Student: The target is a DNA-packaging protein from Lactobacillaceae: MTDLLNEEQFATLKNYCKIDQSFDDDVLKQLVDSGSMEIARAIDTDLTPAELIKDSRFFVALMKYVEEDYYYRGTGSEVMRFPLQNTTVVNVINQLRTELGSDEQ

The starting minibinder is: QSLRASYIYVISGFLEAAGRFNESYLERLQSMSDEELAEIFERFMEIPDMDPDDYEELIRLLDQ

Structure prediction before any mutation:
Amino acid sequence: MTDLLNEEQFATLKNYCKIDQSFDDDVLKQLVDSGSMEIARAIDTDLTPAELIKDSRFFVALMKYVEEDYYYRGTGSEVMRFPLQNTTVVNVINQLRTELGSDEQ
Amino acid sequence: QSLRASYIYVISGFLEAAGRFNESYLERLQSMSDEELAEIFERFMEIPDMDPDDYEELIRLLDQ
């Protein structure tokens, strides 16, 4: 499978999550795959992450999604929320739904 | 191609997601040093949900 994120994007994600080691790289890639699919599905079920990753807003939403999933895996947070409830993620989903034409009236 | 390009891309994405993007901000980001970009990137990344005051502070830096 071709990686969704190029090397620079993956490094940016790791910097965002404050990860300075490589032991979790495979986990992060799995979270990227699952998170990108969940966000893409929320935007339009006919669009793929590969089509959407060209938009910087989608990448930003994905980073927020992955950070929340990664953090959640560590401690079982008392204020555990689905990543799709993050304000930035919700904003991006709404913007892209409007621009890319989901037909859900 | 560089980390610099990724930071500009991300910062612009945050501004667009907040409805605060302006092309002059992109030009300003493109003129900044790598160190300045990294500092801005870290500000965005350390605040899980930026409030309007956080965005105003960033925009003030971009308007200088």

Tutor: All structures and binding effects here are model predictions, untested by any assay.

Student: In the model, do Q1N and S2V tighten or loosen the complex?

Tutor: They loosen it. In the binder's opening loop, Gln1 has no lasting contact and Ser2 only grazes target Glu8. The variant cannot be placed confidently, which such sparse contacts don't explain.

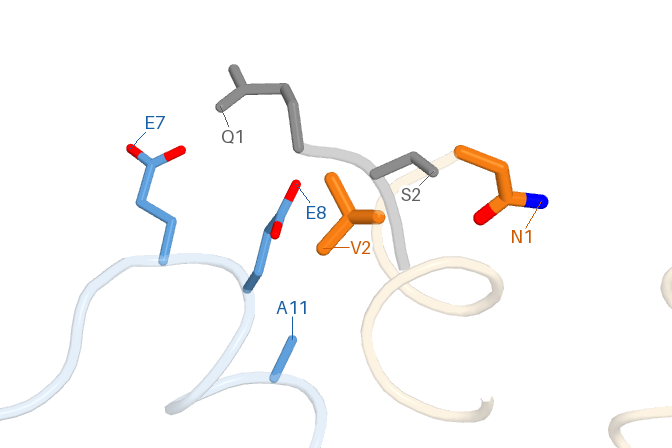
Q1N and S2V near target Glu7, Glu8 and Ala11, with old side chains gray, new ones orange and target residues blue. Each close-up shows one of several predicted models, with close polar atoms joined by dashes; the text follows the consensus of the predictions, so the two can differ.

Student: What do Y7H and D49H mean for target engagement?

Tutor: Probably weaker engagement, again with an uncertain pose. Originally, Tyr7 in binder helix 1 lies against target Thr12 and hydrogen-bonds to Asn15, while the binder's loop residue Asp49 bonds to target Thr87. Histidine may fail at either job.

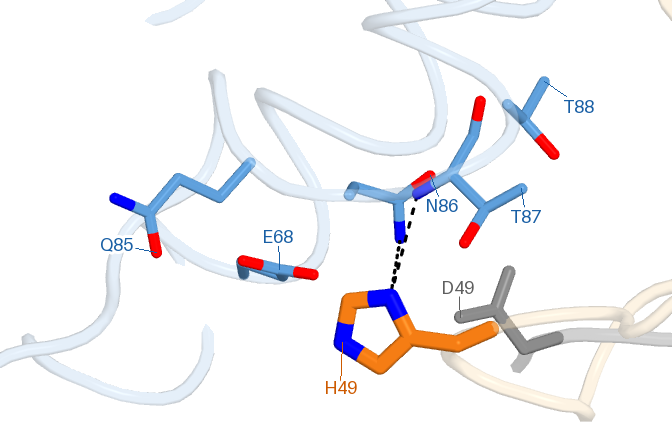
D49H near target Asn86, Thr87 and Thr88.

Student: Does S6N hurt or help?

Tutor: Neither, by prediction. In helix 1, binder Ser6 skims target Glu8, Gln9 and Thr12. The longer asparagine rests on Glu8 without evident benefit, so the starting design remains the baseline.

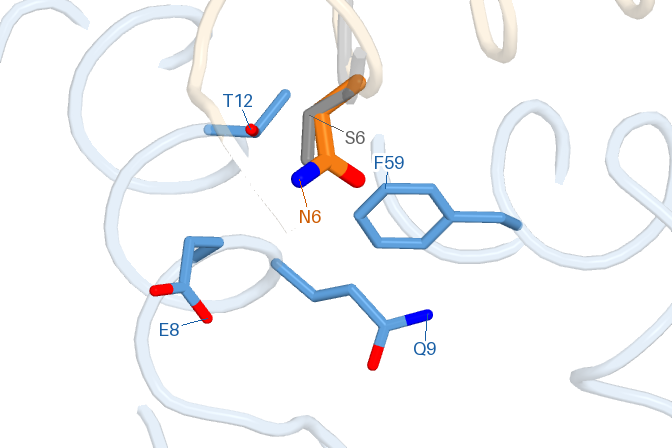
S6N beside target Glu8, Gln9 and Thr12.

Student: Is E16L an upgrade or a downgrade?

Tutor: A predicted sideways move, and it is dropped. Binder Glu16, in helix 1, forms a salt bridge with target Arg57 but sits near the like-charged Asp55. Leucine still leans on Arg57, and losing both attraction and repulsion may cancel out.

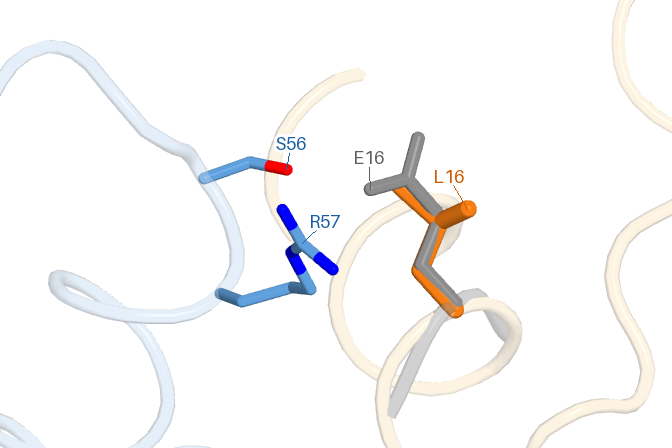
E16L beside target Ser56 and Arg57.

Student: Does A17I hurt binding?

Tutor: No, it is predicted to help, and becomes the baseline. Binder Ala17, in helix 1, offers only a backbone hydrogen bond to target Gln95. Isoleucine keeps that and reaches target Arg57, Val60 and Val92, probably filling a hydrophobic space that alanine leaves open.

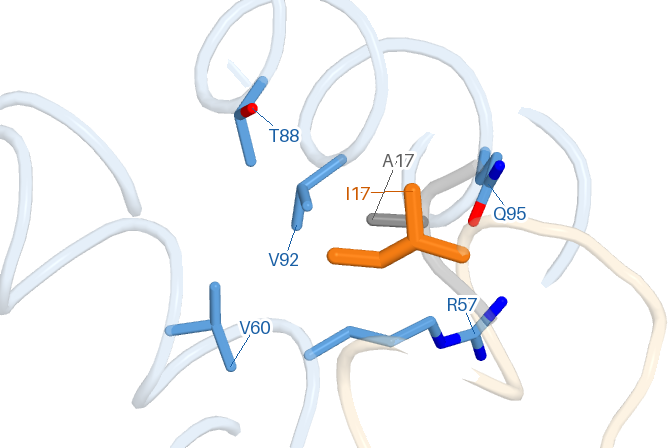
A17I among target Arg57, Val60, Val92 and Gln95.

Student: Do S6G and Y9F tighten or loosen the complex?

Tutor: They tighten the modelled complex greatly, and both enter the baseline. In binder helix 1, glycine gives up Ser6's current packing on target Glu8 and hydrogen bond to Thr12. Phenylalanine loses Tyr9's bonds to the target backbone at Ile53, Lys54 and Ser56, but stays against Ser56 and Phe59.

Elsewhere, binder Phe41 gains target Met63 and binder Ile17 leaves target Val60. Trimming both side chains may let the binder settle better, though neither mutation can be credited alone.

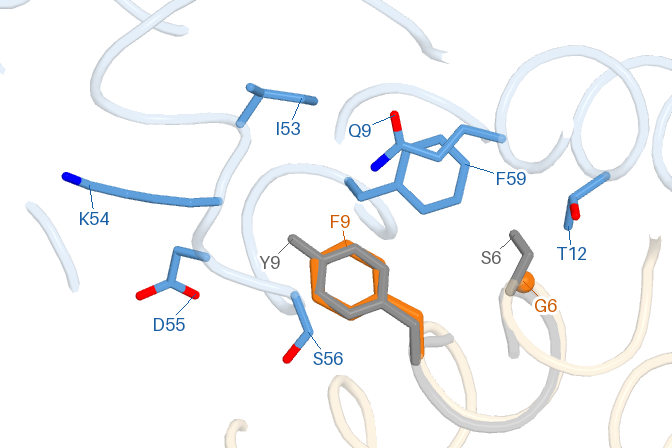
S6G and Y9F near target Thr12, Ser56 and Phe59.

Student: What follows from Q1S?

Tutor: Probably weaker engagement. Binder Gln1 now brushes target Glu8, and serine loses that touch. So small a contact hardly accounts for the result.

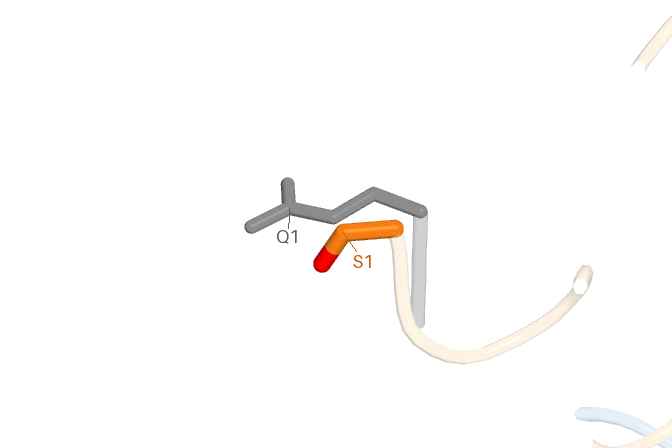
Q1S, with no target residue close enough to draw.

Student: Do S2H, Y7P and S12Q hurt or help?

Tutor: They are predicted to hurt. Binder His2 loses a faint contact with target Glu8, Pro7 trades a graze of target Asn15 for Glu8 and Thr12, and Gln12, like serine, only skims target Ser56. Proline lacks a backbone NH and might distort helix 1, but this step doesn't isolate it.

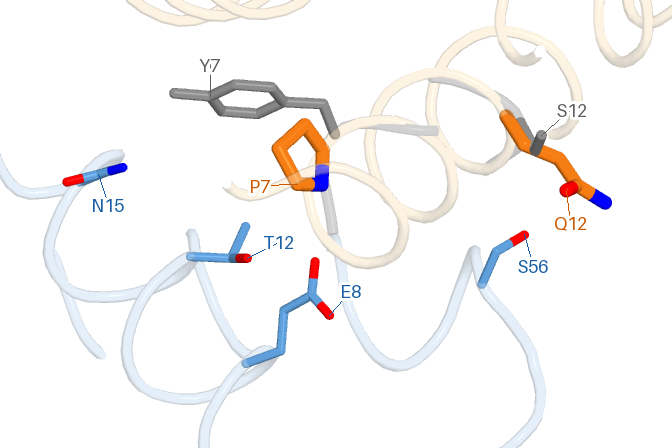
Y7P and S12Q near target Glu8, Thr12, Asn15 and Ser56.

Student: Are E16K, M45F and D49N an upgrade or a downgrade?

Tutor: A large predicted downgrade. Binder Lys16 puts a positive charge against target Arg57. In helix 3, binder Met45 spans target Tyr16, Met63 and Lys64, whereas the stiffer phenylalanine keeps only Tyr16. Binder Asn49 loses aspartate's hydrogen bonds to target Asn86 and Thr87. Any of these could contribute.

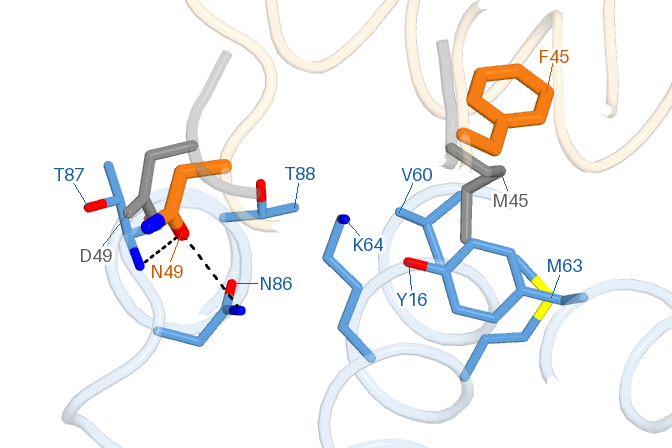
M45F and D49N near target Tyr16, Met63, Lys64, Asn86 and Thr87.

Student: Do F9L, F41W and Y55W hurt binding?

Tutor: Yes, badly, in the prediction. Binder Leu9 retains target Ser56 and Phe59. In helix 3, binder Phe41 covers target Thr12, Tyr16 and Met63, but tryptophan holds only Tyr16, perhaps being too bulky. In helix 4, binder Trp55 loses a marginal contact with target Thr88. The blame can't be divided.

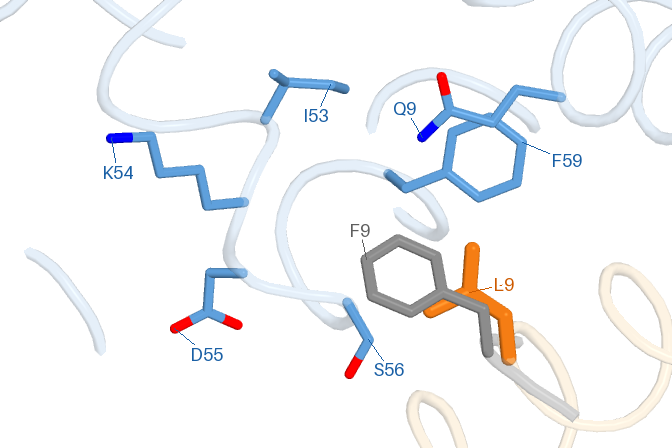
F9L beside target Ser56 and Phe59.

Student: Does L37V tighten or loosen the complex?

Tutor: It loosens the modelled complex sharply, although neither side chain at this helix 3 position steadily touches the target. Binder Phe41 loses target Met63, and binder Met45 its backbone bond to target Tyr16. Leucine may support the fold that positions them; valine is shorter and less suited to helices.

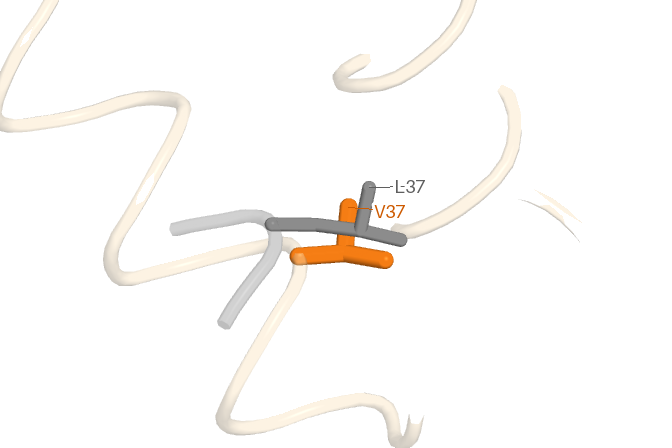
L37V, with no target residue near enough to show.

Student: What is the consequence of Q1S, R4S and P48D?

Tutor: Probably much weaker engagement. Binder Gln1 and helix 1's Arg4 both lose light contacts with target Glu8, and Asp48 loses the loop proline's backbone bond to target Asn86. Removing a positive charge near Glu8 could matter, but that is untested alone.

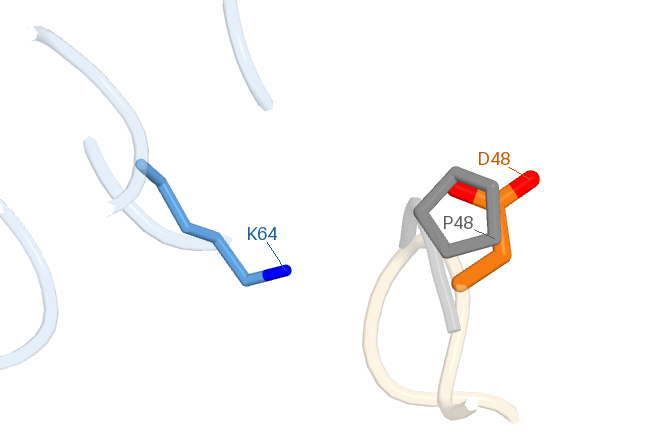
P48D near target Lys64.

Student: Does F14M hurt or help?

Tutor: Neither, in the model, so it isn't kept. Binder Phe14, in helix 1, rests on target Val60, which methionine scarcely reaches. Binder Ile17 and Met45 pick up Val60, possibly compensating.

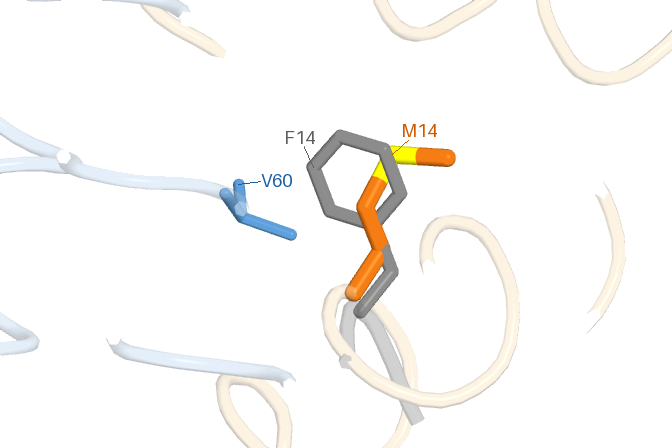
F14M beside target Val60.

Student: Are L3K, V10F and F41T an upgrade or a downgrade?

Tutor: A steep predicted downgrade. In helix 1, binder Lys3 keeps leucine's contacts with target Ala11 and Asn15, while Phe10 adds target Val60 to valine's Phe59 and Met63. The small, polar Thr41 loses all of the binder phenylalanine's packing. That loss is a plausible cause, as is crowding at position 10.

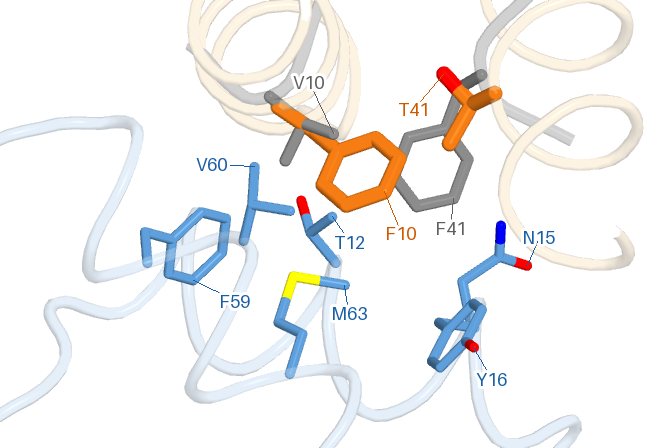
V10F and F41T near target Thr12, Tyr16, Phe59, Val60 and Met63.

Student: Do Y7D and E16N hurt binding?

Tutor: Yes, severely by prediction, and no reliable pose emerges. In the baseline, binder Tyr7 just reaches target Asn15 and binder Glu16 lies on target Arg57. Aspartate and asparagine are both poor helix formers, so helix 1 may suffer.

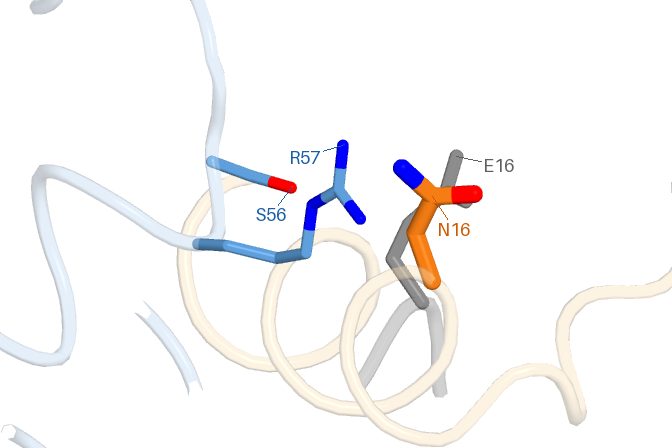
E16N laid onto the baseline's pose, near target Ser56 and Arg57.

Student: Do Q1S, V10A and P48D tighten or loosen the complex?

Tutor: They tighten the modelled complex, and all join the baseline. Binder Ser1 leaves target Glu8, Ala10 keeps target Phe59 but releases Met63, and Asp48 exchanges proline's backbone bond for light touches on target Lys64, Asn86 and Thr88.

Q1S and P48D fared very poorly alongside R4S, so having a small Ala10, keeping Arg4, or both may make the difference. The contacts themselves show no clear gain.

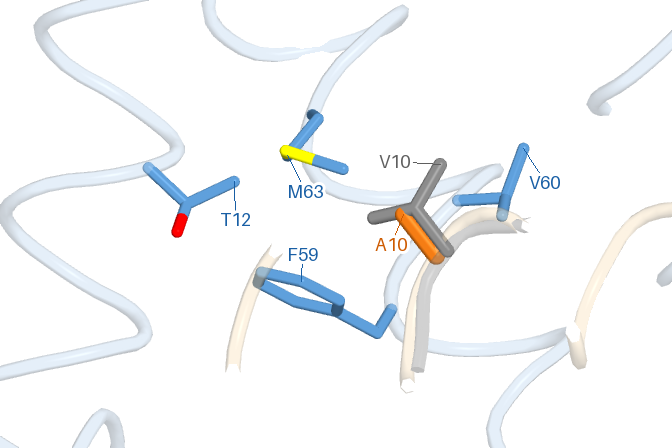
V10A near target Phe59, Val60 and Met63.

Student: What do L3I, I17V and I47V do to engagement?

Tutor: They probably weaken it. Binder Ile3 keeps target Ala11 and Thr12, and binder Val17 keeps target Arg57, Val92 and Gln95. In the binder's loop, Val47 loses isoleucine's backbone bond to target Lys64, while nearby Met45 loses its backbone bonds and its packing on target Met63. This region may have shifted, and a new salt bridge from binder Asp48 to target Lys64 evidently doesn't compensate.

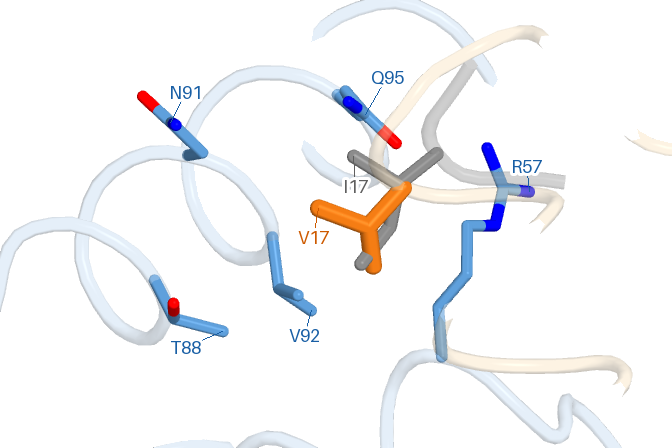
I17V near target Arg57, Val92 and Gln95.

Student: Which design is best overall?

Tutor: The one carrying Q1S, S6G, Y9F, V10A, P48D and A17I, with a confident interface and far better predicted binding than the start: SSLRAGYIFAISGFLEIAGRFNESYLERLQSMSDEELAEIFERFMEIDDMDPDDYEELIRLLDQ

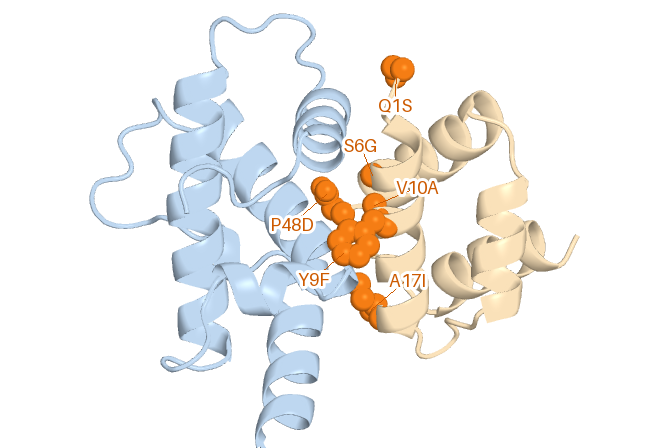
The final complex, with target pale blue, binder pale orange and side chains that differ from the start as orange spheres.

Student: What does this target want from a binder?

Tutor: The predictions favor hydrophobic packing from helices 1 and 3. Binder Ile17, against target Arg57 and Val92, has the clearest individual support. The best design also sets Phe9 on target Ser56 and Phe59, Phe41 across target Thr12, Tyr16 and Met63, and Met45 on target Tyr16 and Met63. Small residues at binder positions 6 and 10 are favored, though only as parts of combinations. Binder position 14 tolerates methionine, and 16 leucine.

The predictions argue against shortening binder Leu37, even though it makes no steady target contact. Less certainly, since the mutations came in groups, they disfavor resizing binder Phe41, stiffening Met45, putting poor helix formers at 7 or 16, and placing a positive charge against target Arg57.